# Side-chain changes in a minibinder against a bacterial ester cyclase

Target sequence: MAAIQWTDVAQRLKWEATPEGYDRIRTVWLKHCDTELRQDMEGLLSTLTDDCVYTVLRTTATGATRQRWDGQEGARAFYTALFQAFPDQNWQPEAVVMGPQGVFSAVVLNARQVAPWAGIAPTGQTVSIRMFVYFIWAPDKGKFGGEVVYIAPIAE

Starting binder sequence: RKLTKPEQFTVFLKLLLDNMIESFEEDNPGTDDPEKIKKLEEGVKAMKKIIKAQEAYVERLKQ

The target is an ester cyclase from a Betaproteobacteria bacterium, possibly a single domain of it. The site includes a largely hydrophobic strand surface (Leu57, Phe104, Phe132, Val148, Tyr150), the charged Arg66, Arg68 and Arg130, and an N-terminal stretch running from loop into helix. The 63-residue binder lays its first helix along the strands, while its second lies by the N-terminal stretch.

All structures and binding effects here are model predictions, and experiments might show otherwise. Each mutant is made from, and compared with, the best design so far, called the incumbent. Changes always refer to binder residues.

## Lys5Phe

With Lys5Phe, computed binding goes up. The lysine, early in helix 1, forms a salt bridge with target Glu94 but lies near the like charge of Arg130. Phenylalanine instead packs against target Ala106 and Phe132, and this nonpolar contact, free of repulsion, probably outweighs the lost bridge. The mutant becomes the incumbent.

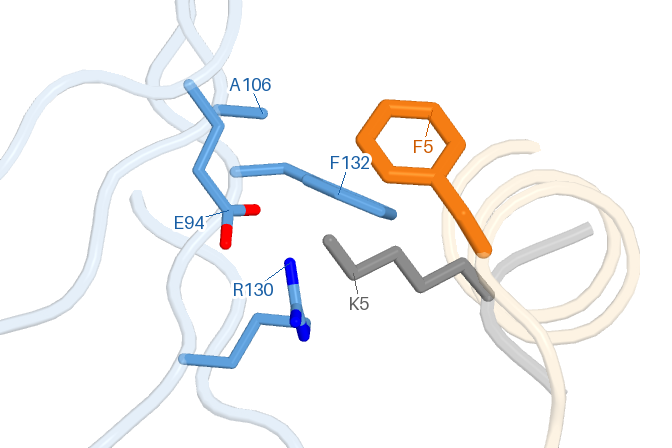
Lys5Phe beside target Glu94, Ala106, Arg130 and Phe132, with the old side chain gray, the new one orange and target residues blue. Dashes in these pictures mark polar contacts in a single prediction; only those that persist from model to model count as bonds in the text.

## Glu22Leu + Gly43Arg

This pair is predicted to be very harmful, and it is dropped. The mutant cannot be placed on the target with confidence, so its contacts are unknown. Leucine cannot keep the salt bridge from binder Glu22 to target Arg66, and arginine adds bulk in helix 2 where glycine grazes target Thr7 and Val9. Either could be responsible.

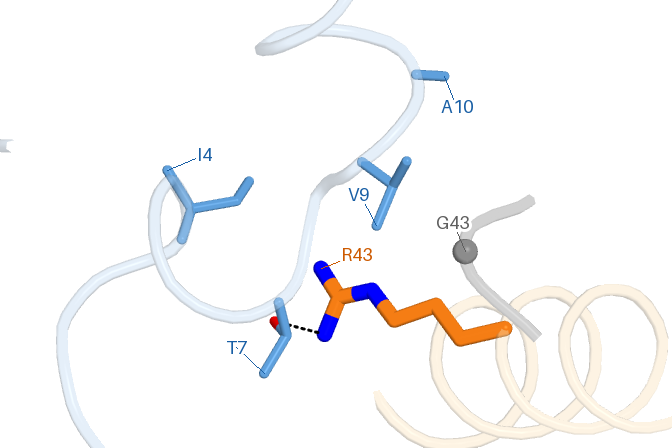
Gly43Arg with target Ile4, Thr7, Val9 and Ala10.

## Asn19Asp

Asn19Asp leaves predicted affinity about the same. Midway along helix 1, a hydrogen bond to target Arg66 becomes a salt bridge, and contact with target Trp6 joins that with Leu57. The cost of stripping water from a charged group may cancel the gain. The incumbent stays.

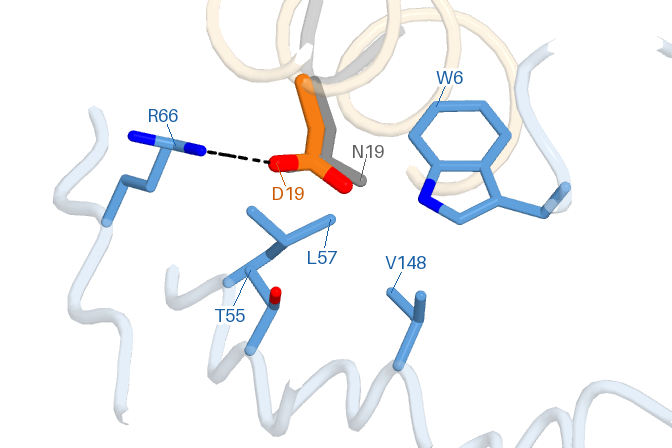
Asn19Asp among target Trp6, Thr55, Leu57, Arg66 and Val148.

## Lys39Arg

The Lys39Arg mutant is predicted to bind more tightly. In helix 2, the lysine only brushes target Thr7 and Asp8, whereas arginine packs against Asp8 and Gln11 and forms a salt bridge with Asp8. Its longer reach and broad guanidinium group plausibly explain the difference. Binder Glu42 also gains a hydrogen bond to target Gln11. Arg39 joins Phe5 in the incumbent.

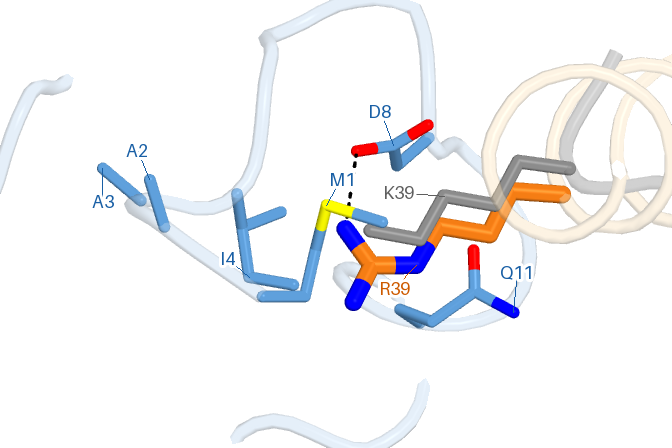
Lys39Arg beside target Met1 to Ile4, Asp8 and Gln11.

## Phe9Tyr + Lys36Tyr

Computed binding goes down sharply with Phe9Tyr + Lys36Tyr, so neither is kept. Binder Tyr9 still lies against target Phe104 and Phe132, though its hydroxyl may suit that nonpolar setting poorly. Binder Tyr36 has no stable partner, where lysine skims target Gln5. The helix 2 contacts from Arg39 to target Asp8 and from Glu42 to target Gln11 also lapse. The two changes cannot be judged separately.

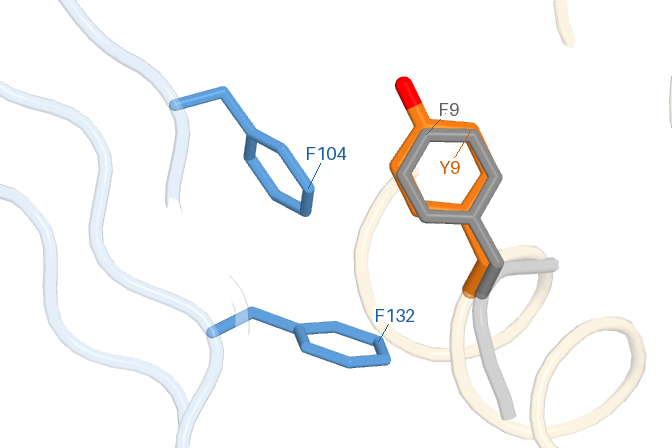
Phe9Tyr against target Phe104 and Phe132.

## Glu22Arg + Asp33Asn

The modelled interaction gets weaker with Glu22Arg + Asp33Asn, and the incumbent stands. Reversing the charge at binder position 22 turns a salt bridge with target Arg66 into a close approach of like charges. Position 33, in a binder loop, has no lasting target contact before or after. Repulsion is the likelier cause, although an indirect effect of the loop is possible.

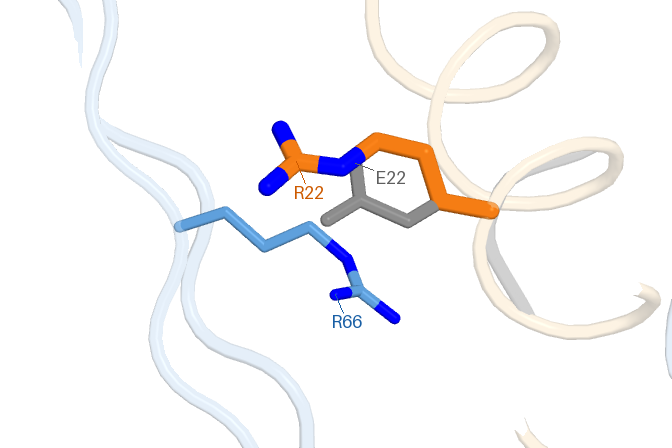
Glu22Arg next to target Arg66.

## Leu15Phe + Glu42Met

Predicted affinity is much lower for Leu15Phe + Glu42Met, which is discarded. The ring in helix 1 keeps the leucine's contacts with target Leu57 and Tyr150 and adds Ala64, but binder Asn19 comes away from Leu57. In helix 2, methionine trades the hydrogen bond to target Gln11 for packing on Ala10. Crowding, the lost bond or both may be at fault.

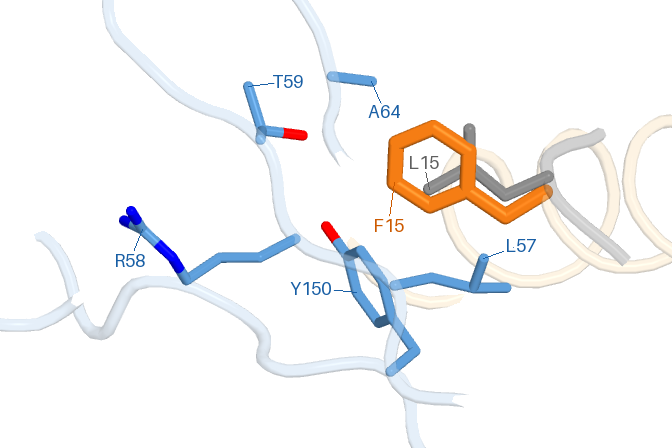
Leu15Phe among target Leu57, Arg58, Thr59, Ala64 and Tyr150.

## Leu15Tyr

On its own, Leu15Tyr is predicted to be strongly harmful. Tyrosine retains target Leu57 and Tyr150, reaches Thr59 and Ala64, and hydrogen-bonds to Thr59, while binder Arg39 loses its packing on target Asp8. The added contacts do not explain the result. An aromatic ring may be too large to let the helix seat well, which would also fit the Phe15 mutant. Leucine stays.

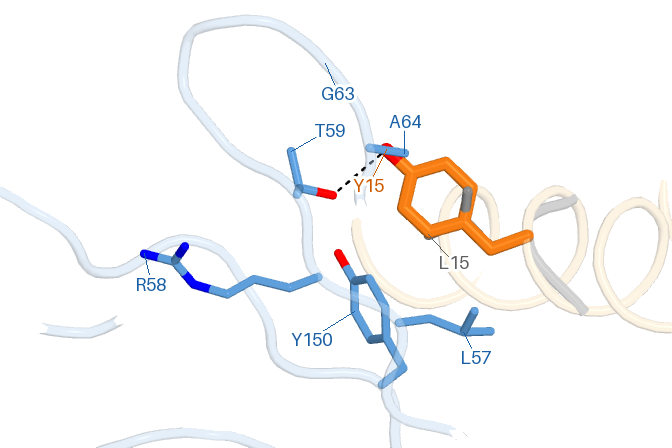
Leu15Tyr with target Leu57, Arg58, Thr59, Gly63, Ala64 and Tyr150.

## Arg39Tyr

Arg39Tyr makes the modelled interaction far weaker. Tyrosine still rests on target Gln11 but has no charge to offer Asp8. Binder Glu42 loses its hydrogen bond, and binder Met20 and Met47 leave target Val9, suggesting that the arginine helps position the binder against this whole stretch. The incumbent is retained.

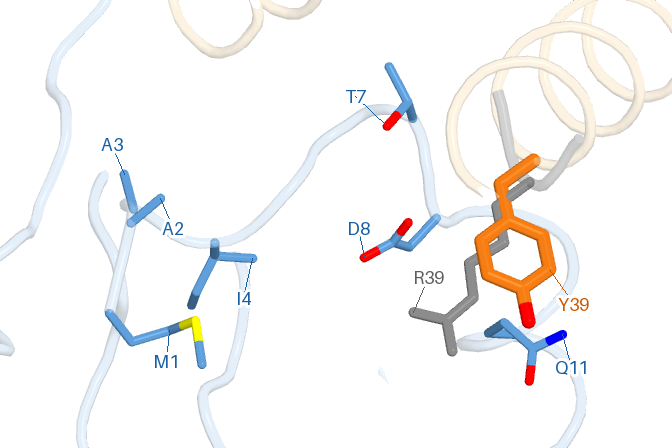
Arg39Tyr near target Met1 to Ile4, Thr7, Asp8 and Gln11.

## Glu42Lys

Computed binding goes down with Glu42Lys. The hydrogen bond to target Gln11 gives way to a glancing contact with Ala10, and binder Arg39 no longer packs on target Asp8 or Gln11. Lysine cannot accept a hydrogen bond as glutamate does, and it may repel Arg39 a helical turn away. The change is not kept.

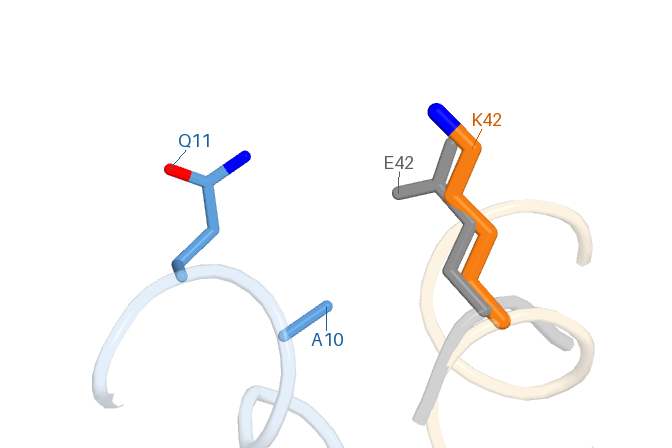
Glu42Lys beside target Ala10 and Gln11.

## Arg39Thr

The Arg39Thr mutant is predicted to bind much more weakly. Short and neutral, threonine touches target Thr7 in place of Asp8 and Gln11, and binder Glu42 again loses its hydrogen bond. Taken with the lysine and tyrosine results, this suggests that the position needs both reach and positive charge. Arginine remains.

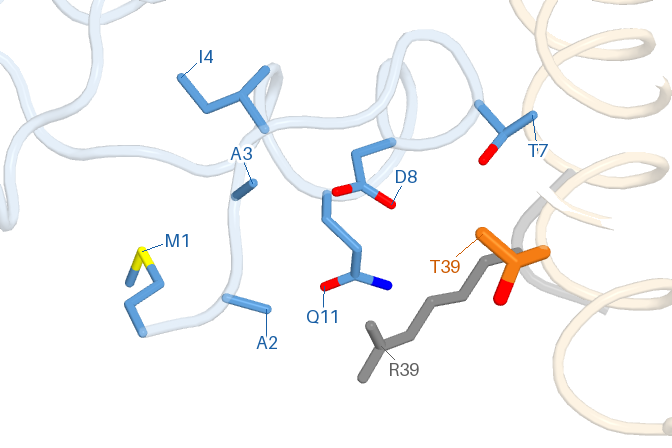
Arg39Thr near target Met1 to Ile4, Thr7, Asp8 and Gln11.

## Gln8Phe

Predicted affinity is far lower with Gln8Phe, and the incumbent holds. The glutamine in helix 1 lies against target Phe132 and Ala152, and phenylalanine extends this to Arg130 and Tyr150. The hydrogen bond from binder Glu42 to target Gln11 disappears. The local contacts give no clear reason for so large a loss, though a rigid ring may fit only by shifting the binder.

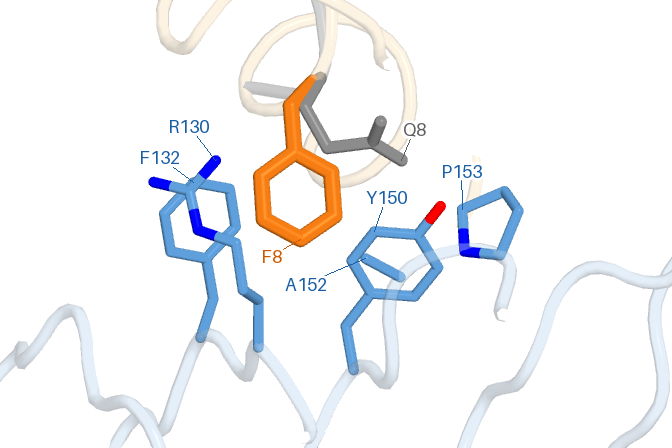
Gln8Phe among target Arg130, Phe132, Tyr150, Ala152 and Pro153.

## Gln8Met + Asn19Asp

Together, Gln8Met + Asn19Asp are predicted to be helpful. Methionine keeps target Phe132 and Ala152 and adds Arg130, Met131 and Tyr150, while aspartate again touches target Trp6 and forms a salt bridge with Arg66. The backbone of binder Leu3 gains a hydrogen bond to target Arg130, and binder Leu16 meets target Trp6.

Since Asn19Asp alone made little difference in an earlier incumbent, methionine is the likelier source of the gain, although it is never tested alone. Its flexible chain may fill a space that phenylalanine cannot occupy comfortably. Both changes are carried forward.

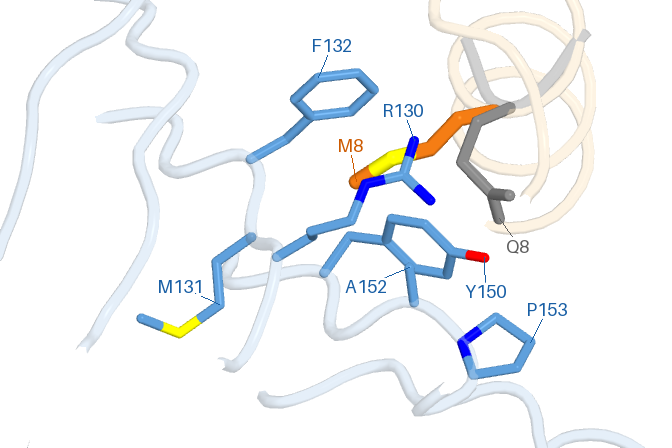
Gln8Met among target Arg130, Met131, Phe132, Tyr150, Ala152 and Pro153.

## Phe24Met + Arg39Leu

With Phe24Met + Arg39Leu, the modelled interaction gets much weaker. Binder position 24 loses its faint contact with target Thr7, and Leu39 settles on Thr7 instead of Asp8 and Gln11. Binder Asp19 and Ser23 also part from target Trp6. The loss resembles that of other Arg39 replacements, but Met24 may contribute. Neither is kept.

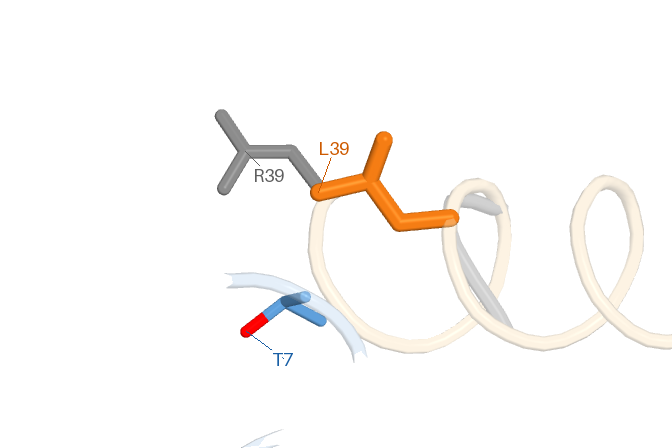
Arg39Leu beside target Thr7, with the old binder laid onto the new pose.

## Phe5Ile + Ser23Glu

Computed binding drops steeply for Phe5Ile + Ser23Glu. Isoleucine only grazes target Glu94, Arg130 and Phe132, where phenylalanine packs on Ala106 and Phe132. Glutamate exchanges the serine's hydrogen bond to target Arg66 for one to Trp6, and touches Arg68. Binder Arg39 also loses its packing. Losing the ring is a plausible cause, but the pair leaves this unresolved, and the incumbent stays.

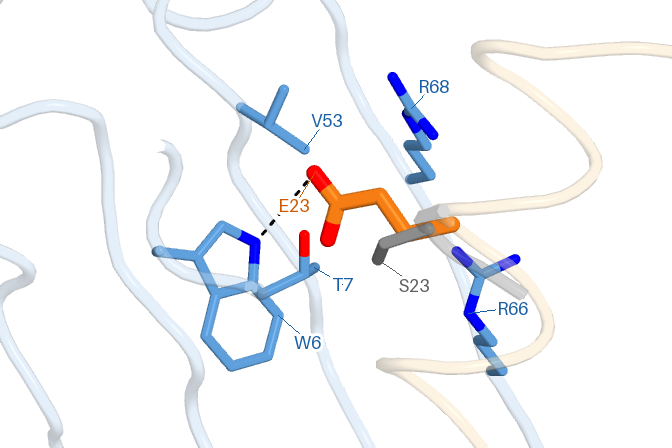
Ser23Glu among target Trp6, Thr7, Val53, Arg66 and Arg68.

## Glu42His

Glu42His is predicted to be harmful and is set aside. Histidine finds no lasting partner, and both the glutamate's hydrogen bond and the packing of binder Arg39 on target Gln11 are lost. Every replacement tried at position 42 gives up that bond, which suggests that it helps secure helix 2.

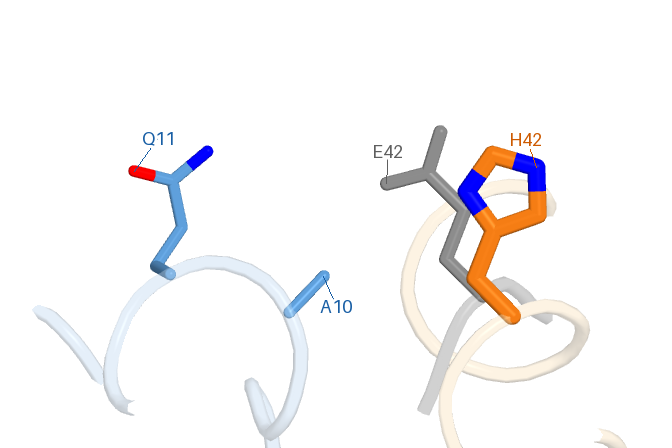
Glu42His beside target Ala10 and Gln11.

## The final design

The best design carries Lys5Phe + Gln8Met + Asn19Asp + Lys39Arg. It is predicted to bind far more tightly than the starting binder, and its interface is modelled with confidence.

Final sequence: RKLTFPEMFTVFLKLLLDDMIESFEEDNPGTDDPEKIKRLEEGVKAMKKIIKAQEAYVERLKQ

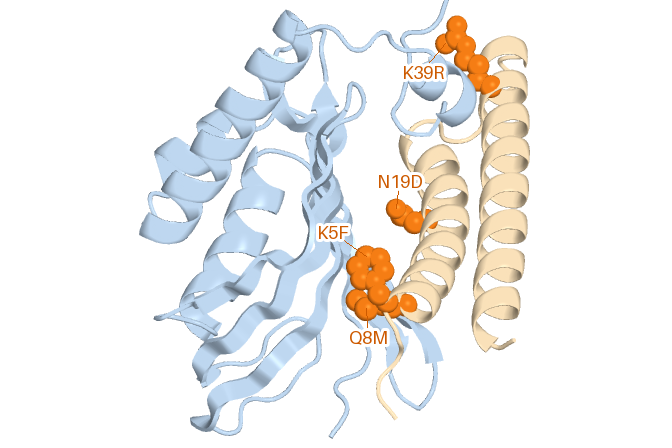
The final complex, with the target pale blue, the binder pale orange and side chains that differ from the start as orange spheres.

## What the target wants from a binder

The predictions favor a nonpolar face on helix 1, with binder Phe5, Met8, Phe9, Phe12 and Leu15 covering the strand surface around target Phe104, Phe132, Tyr150 and Leu57. Shape seems to matter as much as hydrophobicity. A ring suits position 5, whereas positions 8 and 15 appear to prefer methionine and leucine, and rings there are best avoided even when they add contacts.

Farther along the helix, binder Asp19, Glu22, Glu26 and Asp27 pair with target Arg66 and Arg68, and Ser23 hydrogen-bonds to Arg66. Asparagine serves about equally well at 19. Both mutants that remove Glu22 lower predicted affinity, although each carries a second change.

On helix 2, the predictions favor arginine at 39, against target Asp8 and Gln11, and glutamate at 42, hydrogen-bonded to Gln11. The arginine's salt bridge is absent from the final model, so its packing may matter as much as its charge. Short or uncharged side chains at 39, and replacements at 42 that give up the hydrogen bond, are best avoided.